Substitutions in an antibody Fv against an Lrp family regulator

The target is a DNA-binding Lrp family transcriptional regulator from Phyllobacterium.

Target sequence: MKPVFLQLQCAPGKTYEVAKTLFEREIVSELYSTSGEFDLLAKIYIPEDQDIGKFININVLDIAGIARSLTTLTFTAF

Starting Fv, numbered sequentially along each chain: VH: QVQLVQSGAEVAKPGTSVKLSCKASGYGFYLLIIQWVKQRPGQGLEWIGTIYTYNGKTGYAQKFQGKATLTADKSSKTVYMHLSSLASEDSAVYYCARQTVVRPHSREYWGQGTSVTVSS VL: DIVMTQSHLSMSTSLGDPVSITCKASQDISDKLAWYQQKPGQSPRRLIYSNMPDLIGVPDRFTGSGAGTDFTFTISSVQAEDLAVYYCQQFLGNLWTFGGGTKLEIK

Here is the predicted structure of the unmutated complex.
């Protein structure tokens, strides 16, 4: 499995609900609230045989309260 | 809500085989470690084997090599255990249990158990 | 296979008293040990994973300790609902093993 980092911008007042829902789905290994343009940073492991965009759409982006997402792929861990 | 639902009770003749199922609900089926555990009446827990759902990697106790086979079906979110060459000592309750590889200490969920009775 | 030994088949205690259950591994397993509770007529339940309680639904009175080959499960103040059989399980690598179990009885 390979890690993908996901930044989420949440609708006003919805960050905690989004974080709780995402945490309860047990797909996130790390989840942080963040300053700046985005409200949440998530580390997600995705199977290498899966389409990353489709995976995120199905497992994350159906959560009510997400306004925007930014996905960062990873290649080599040091 | 995460649940594991196991298939119904089985009665089988010696020398035959059965296939038990363990269906997971919720998200992240591809991230699961599923163990299978045997318990004979009045006896302790025996670990049978484990399957990683994302790649189908398995491990088996030496006692169950050739007896048990674990497979996973991602589309139905179901793990199967095939028991071959059934004998009276295979009469037991069989549990499946799951944890996630990304947060293994958060919680392990157990199925209700499936009773297998091997009768002559 | 790694053999897990729980030397006591049963133990008796009184409500409110502490109790400790031991488990010994046949080789060094680091901290890769879990503790399970099975109440009569129920599926097993994991309480402790690598000396840490599972994050959801485990009362504070349950603790685990140890590393290497010697492990201890402790209930700080036994409650009536703690009547169960307790199992250790090593999970080092890809081959796991349960101990034989220790039945906790309340006087």
């Amino acid at each position: 499995m390979k890690p993908v980092f996901l930044q989420l911008q949440c609708a006003p007042g919805k960050t905690y609900e989004v974080a709780k829902t995402l945490f309860e789905r047990e797909i996130v290994s790390e989840l942080y609230s963040t300053s700046g343009e985005f409200d949440l940073l998530a580390k997600i492991y995705i199977p290498e045989d899966q389409d990353i965009g489709k995976f995120i759409n199905i497992n994350v982006l159906d959560i009510a309260g997400i306004a925007r997402s930014l996905t960062t792929l990873t290649f080599t861990a040091f | 809500q995460v649940q594991l639902v196991q298939s119904g009770a089985e009665v089988a003749k010696p020398g035959t085989s059965v296939k038990l199922s363990c269906k997971a609900s919720g998200y992240g089926f591809y991230l699961l470690i599923i163990q299978w555990v045997k318990q004979r009446p009045g006896q302790g827990l025996e670990w049978i084997g484990t399957i990683y759902t994302y790649n189908g990697k398995t491990g088996y106790a030496q006692k169950f090599q050739g007896k048990a086979t674990l497979t996973a079906d991602k589309s139905s979110k179901t793990v199967y255990m095939h028991l071959s060459s059934l004998a009276s000592e295979d009469s037991a309750v069989y549990y499946c249990a799951r944890q996630t590889v990304v947060r293994p200490h958060s919680r392990e969920y157990w199925g209700q158990g499936t009773s297998v009775t091997v009768s002559s | 296979d790694i053999v897990m030994t729980q030397s006591h088949l049963s133990m008796s205690t009184s409500l409110g008293d502490p109790v400790s259950i031991t488990c010994k591994a046949s080789q060094d397993i680091s901290d890769k040990l879990a503790w399970y509770q099975q109440k009569p007529g129920q599926s097993p339940r994991r309480l402790i994973y690598s000396n840490m309680p599972d994050l959801i639904g485990v009362p504070d009175r349950f603790t685990g300790s140890g590393a290497g080959t010697d492990f201890t499960f402790t209930i700080s103040s036994v409650q009536a609902e703690d009547l169960a059989v307790y199992y250790c399980q090593q999970f080092l690598g890809n081959l796991w093993t349960f101990g034989g179990g220790t039945k906790l009885e309340i006087k």

Every structure and outcome here is a computational prediction, with nothing measured in a laboratory.

1. How does a variant with heavy-chain G to Y at position 28, Y to I at 54 and V to H at 102 bind compared with the start? G28 grazes target I27 and N59, Y54 rests on target M1 and P47, and V102 meets target S29 and Y45. It is predicted to bind more weakly, so the start remains the running best. No reliable pose emerges to explain why.

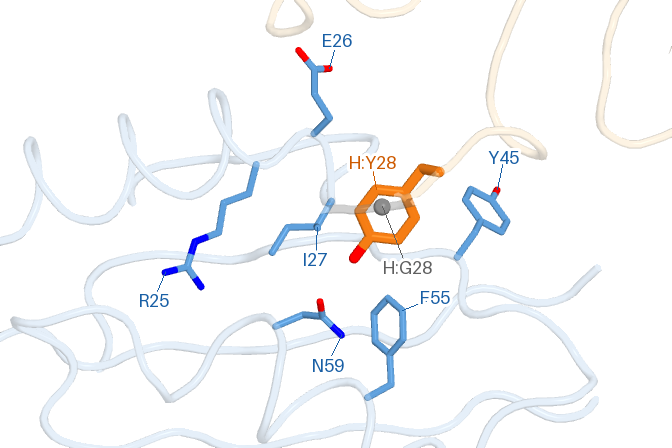
Heavy-chain G to Y at 28 near target I27 and N59, with the old residue gray, the new orange and the target blue. In every panel, a dashed line is a polar contact in that particular model; the discussion ignores those that don't recur across predictions.

2. Does a variant with heavy-chain G to P at position 28, L to P at 31 and S to I at 106 at least match the running best? G28 grazes the target, L31 contacts target M1 and I27, and S106 hydrogen-bonds to target E26. No, its predicted binding falls short, and it is dropped. Its placement is uncertain, but prolines may distort CDR-H1, and isoleucine lacks serine's hydroxyl.

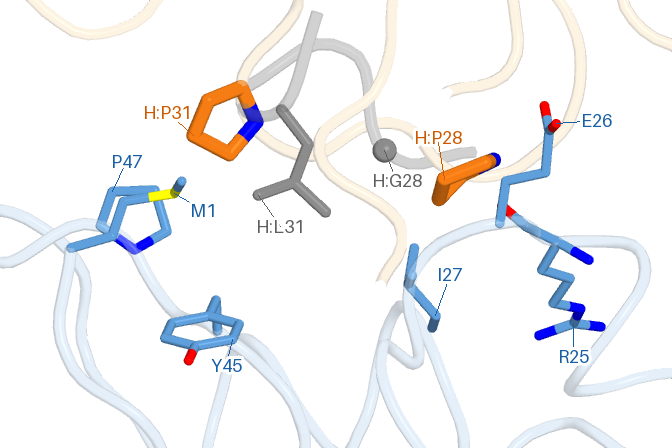
Heavy-chain G to P at 28 and L to P at 31, overlaid on the earlier pose near target M1 and I27.

3. Do heavy-chain R to D at position 98, T to S at 100 and R to L at 103 raise, lower or preserve binding? R98 forms a salt bridge with target E26, which T100 brushes, while R103 contacts target F23 and hydrogen-bonds to the V28 backbone. They lower predicted binding and are discarded. The pose is unresolved, though aspartate plausibly repels target E26, and leucine's side chain cannot hydrogen-bond.

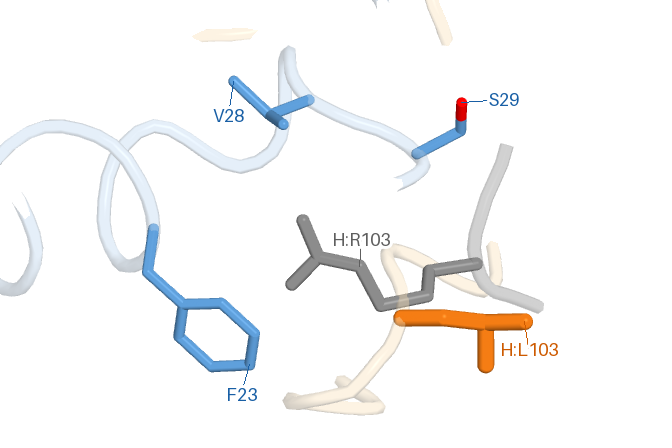
Heavy-chain R to L at 103, overlaid on the earlier pose near target F23, V28 and S29.

4. Where does a variant with heavy-chain L to A at position 31 and V to M at 101 stand? L31 lies against target M1 and I27, while V101 hardly reaches M1. It is predicted to be ahead and becomes the running best. A31 only grazes target M1, but M101 now packs there, and light-chain L55 gains contact with target F23. The longer methionine may take over the packing that leucine gives up.

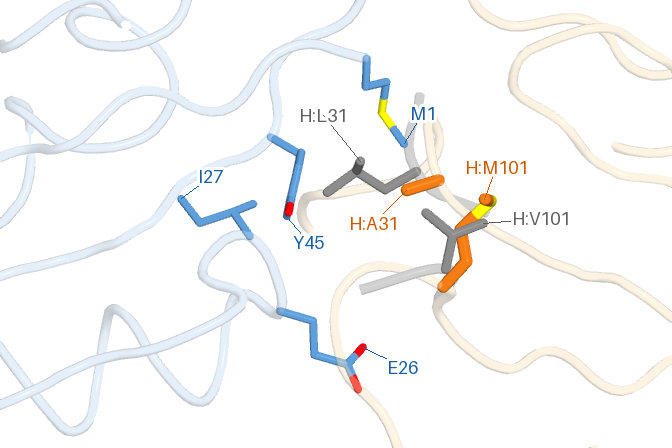
Heavy-chain L to A at 31 and V to M at 101, near target M1 and I27.

5. Do heavy-chain Y to F at position 30, T to K at 100 and R to L at 103 gain affinity? Y30 contacts target M1, P47 and F55 and hydrogen-bonds to the Y45 backbone; T100 meets target E26, and R103 target F23 and S29. No, predicted affinity drops sharply, and the running best stands. Without a dependable pose, lost polar groups at 30 and 103 or crowding at 100 are only possibilities.

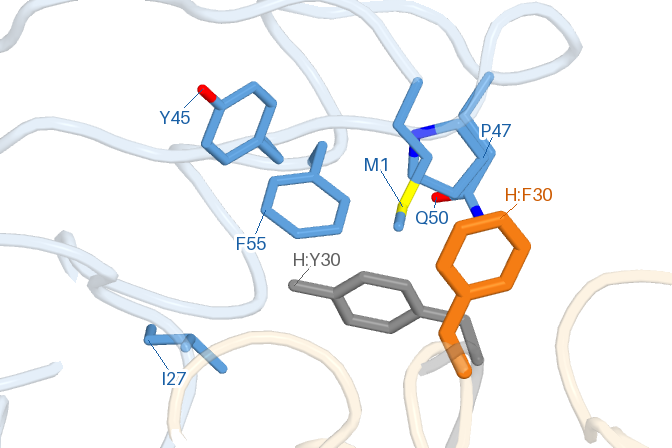
Heavy-chain Y to F at 30, overlaid on the earlier pose near target Y45, P47 and F55.

6. How does binding compare after heavy-chain A to L at position 31 and R to M at 103, with light-chain L to A at 55? A31 grazes target M1, R103 contacts target F23 and S29, and L55 also meets that F23. Predicted binding is weaker, so none is kept. L31 regains target M1 and I27, but M103 only skims target V28 and S29, A55 loses contact, and heavy-chain T100 stops packing against target E26. Position 103 may need a polar tip.

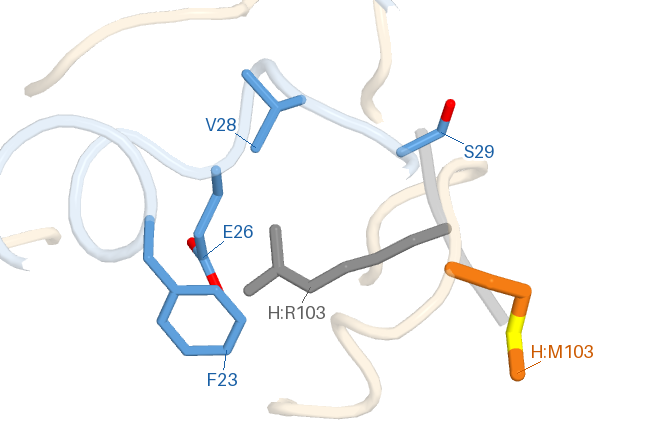
Heavy-chain R to M at 103, near target F23, V28 and S29.

7. Is a variant with heavy-chain Y to H at position 27, G to A at 28 and R to Q at 103 at least as good as the running best? Y27 contacts target R25 and N59 and hydrogen-bonds to D62, G28 brushes target R25 through I27, and R103 meets target F23 and S29. Yes, it is predicted to surpass it by far, and replaces it. H27 keeps target R25 and N59, and A28 settles against target E26. Q103 hydrogen-bonds to the target backbone at F23, I27 and V28. Nearby packing grows, although heavy-chain Y30 loses its hydrogen bond. Glutamine's amide, both donor and acceptor, probably suits exposed backbone, but its contribution is not isolated.

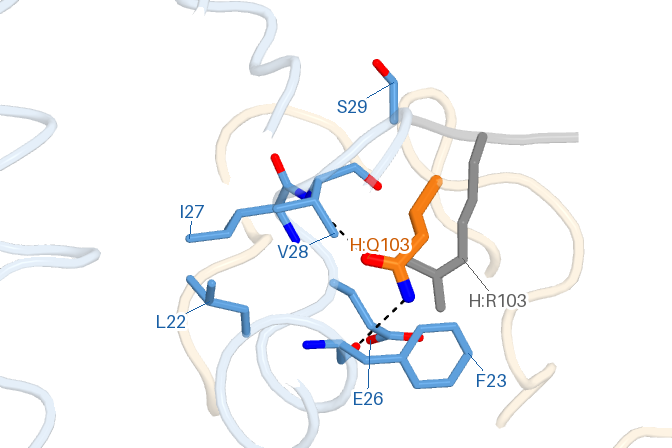
Heavy-chain R to Q at 103, near target F23, I27 and V28.

8. Where do heavy-chain R to K at position 98, Q to N at 99 and T to N at 100 leave the design? R98 pairs with target E26, T100 lies against it, and Q99 has no lasting contact. The variant is ahead in predicted binding and is carried forward. K98 keeps the salt bridge, N99 stays uninvolved, and N100 hydrogen-bonds to the target E26 backbone. Elsewhere, heavy-chain K74 gains a salt bridge with target D49. These added polar contacts may explain the gain.

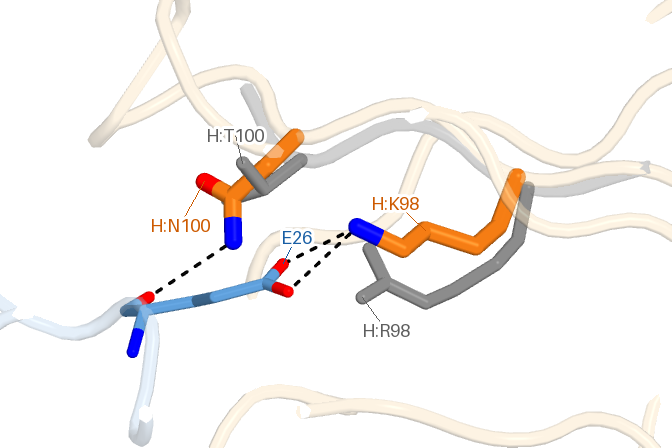
Heavy-chain R to K at 98 and T to N at 100, beside target E26.

9. Is binding raised, lowered or preserved by heavy-chain H to K at position 27 and R to G at 107? H27 contacts target R25 and hydrogen-bonds to N59, while R107 grazes target E26. Predicted binding is lowered, and both are dropped. G107 makes no stable contact. K27 hydrogen-bonds to the target I58 backbone but brings positive charge near target R25, so repulsion is a likely cost.

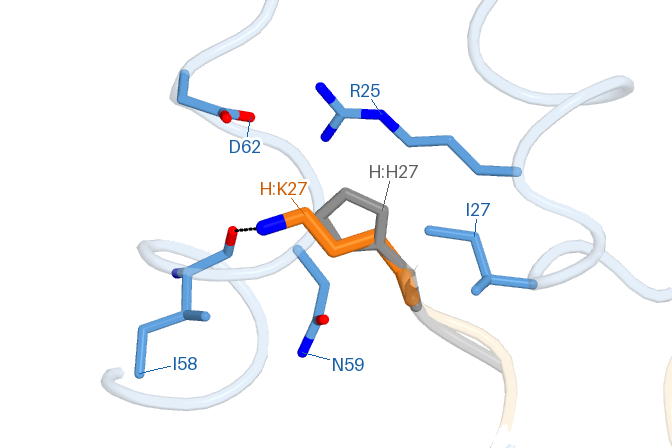
Heavy-chain H to K at 27, near target R25, I58 and N59.

10. Is affinity gained with heavy-chain Y to L at position 54, K to M at 98 and Y to F at 109? Y54 contacts target M1 and P47 and hydrogen-bonds to the M1 backbone; K98 pairs with target E26, which Y109 brushes. No, predicted affinity falls steeply, and the variant is set aside. No trustworthy pose results, but uncharged methionine cannot keep the salt bridge, and losing the ring at 54 may also hurt.

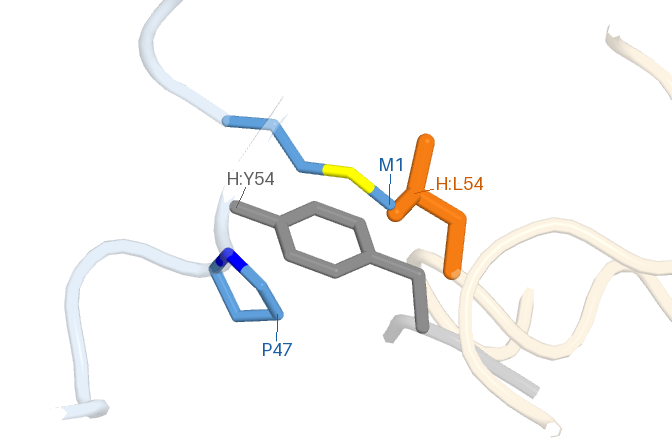
Heavy-chain Y to L at 54, overlaid on the earlier pose near target M1 and P47.

11. How does a variant with heavy-chain H to Y at position 27, A to V at 31 and S to A at 106 compare? H27 contacts target R25 and hydrogen-bonds to N59, A31 grazes target M1, and S106 hydrogen-bonds to target E26. It is predicted to bind far more weakly and is discarded. Y27 hydrogen-bonds to target R25 instead, and V31 packs against target M1 while heavy-chain V102 loses that contact. A106 still touches target E26 but has no hydroxyl to offer, plausibly part of the loss.

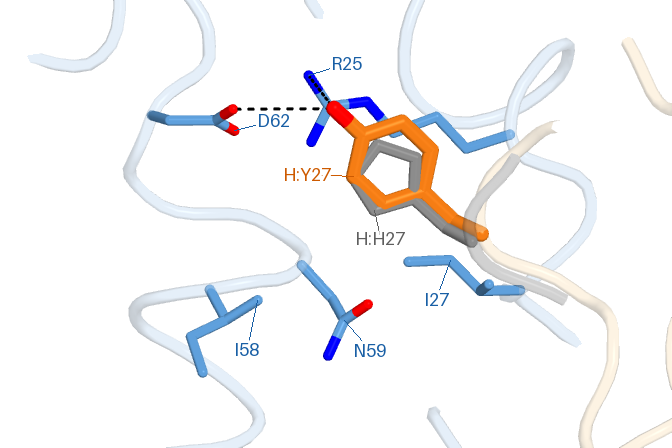
Heavy-chain H to Y at 27, near target R25 and N59.

12. Do heavy-chain Y to K at position 30, N to T at 100 and Y to H at 109 clear the bar set by the running best? Y30 contacts target M1, P47, F55 and the Y45 backbone; N100 hydrogen-bonds to the backbone of target E26, a residue Y109 grazes. No, predicted binding falls far short, and nothing is kept. The pose is uncertain, but lysine probably suits the largely hydrophobic patch around position 30 poorly.

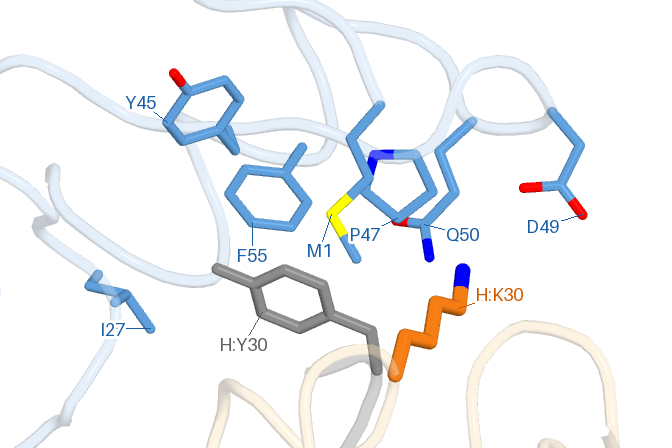
Heavy-chain Y to K at 30, overlaid on the earlier pose near target M1, P47 and F55.

13. Do light-chain M to K at position 52, L to I at 55 and G to N at 93 raise, lower or preserve binding? Only L55 steadily touches the target, at F23. They raise predicted binding, giving a new running best. None of the new residues holds a contact with the target, so the contacts do not explain this gain.

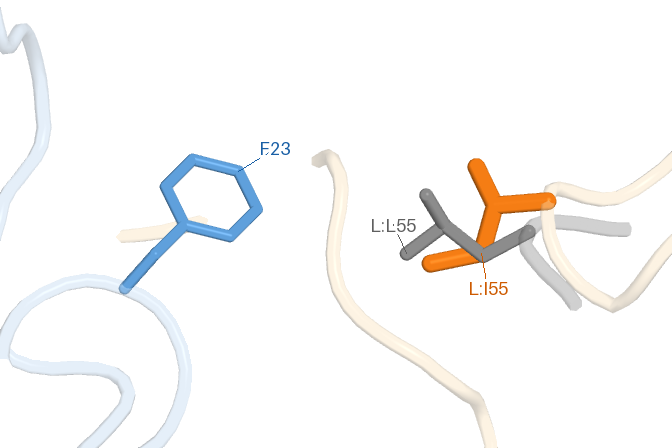
Light-chain L to I at 55, with target F23.

14. Where does a variant with heavy-chain Y to N at position 30 and V to I at 102 stand? Y30 covers target M1, I27, P47 and F55, and V102 meets target M1 and Y45. It is predicted to be far behind and is dropped. I102 keeps valine's partners, whereas N30 retains only target P47 and adds a hydrogen bond to Q50. Heavy-chain V2 and Y54 lose contacts too. Lost aromatic packing seems the likelier cause.

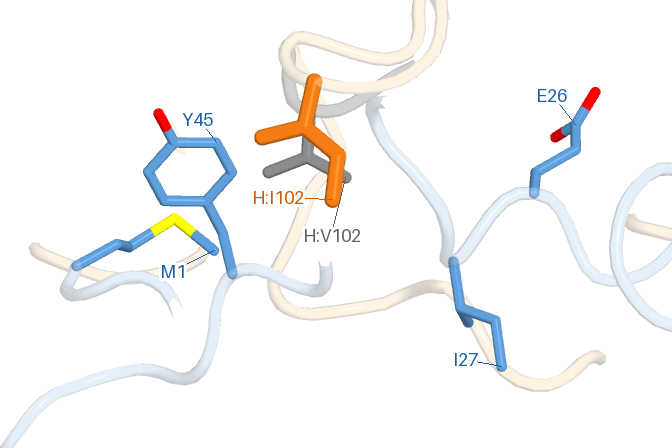
Heavy-chain V to I at 102, near target M1 and Y45.

15. Are heavy-chain Y to N at position 54 and V to L at 102 a gain-of-affinity pair? Y54 rests on target M1 and P47, and V102 on target M1 and Y45. No, they reduce predicted affinity and are not kept. L102 holds the same partners, but N54 merely brushes target M1. Heavy-chain Y30 loses target M1 and I27, and heavy-chain K74 loses its salt bridge, suggesting that the ring at 54 helps seat this region.

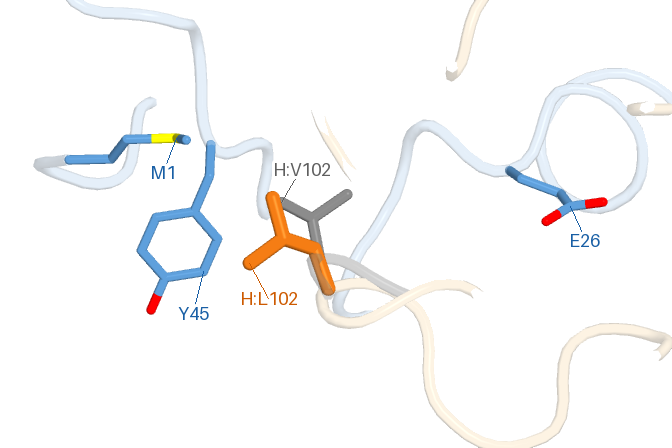
Heavy-chain V to L at 102, near target M1 and Y45.

The best design overall is variant 13, which inherits the substitutions of variants 4, 7 and 8 and is predicted to bind far better than the start: VH: QVQLVQSGAEVAKPGTSVKLSCKASGHAFYALIIQWVKQRPGQGLEWIGTIYTYNGKTGYAQKFQGKATLTADKSSKTVYMHLSSLASEDSAVYYCAKNNMVQPHSREYWGQGTSVTVSS VL: DIVMTQSHLSMSTSLGDPVSITCKASQDISDKLAWYQQKPGQSPRRLIYSNKPDIIGVPDRFTGSGAGTDFTFTISSVQAEDLAVYYCQQFLNNLWTFGGGTKLEIK

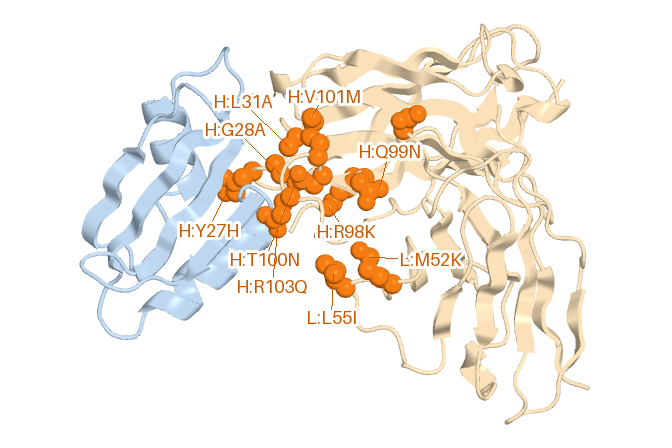
The final complex, with the target pale blue, the binder pale orange and side chains that differ from the start as orange spheres.

The predictions favor an interface carried by the heavy chain, although every variant combines substitutions, so single-position preferences are inferences. Target E26 is best met by a positive charge at heavy-chain 98 and hydrogen-bonding side chains at 100 and 106, here K, N and S. The target backbone at F23, I27 and V28 suits the amide of heavy-chain Q103. The hydrophobic surface of target M1, I27, Y45, P47 and F55 favors tyrosines at heavy-chain 30 and 54, supported by M101 and V102. Small alanines fit heavy-chain 28 and 31, histidine at 27 suits target R25 and N59, and heavy-chain K74 pairs with target D49.

The predictions disfavor lysine beside target R25 and prolines in CDR-H1. In the heavy chain they also weigh against acidic or neutral residues at 98, nonpolar ones at 103 or 106, and replacing the tyrosine at 30 or 54.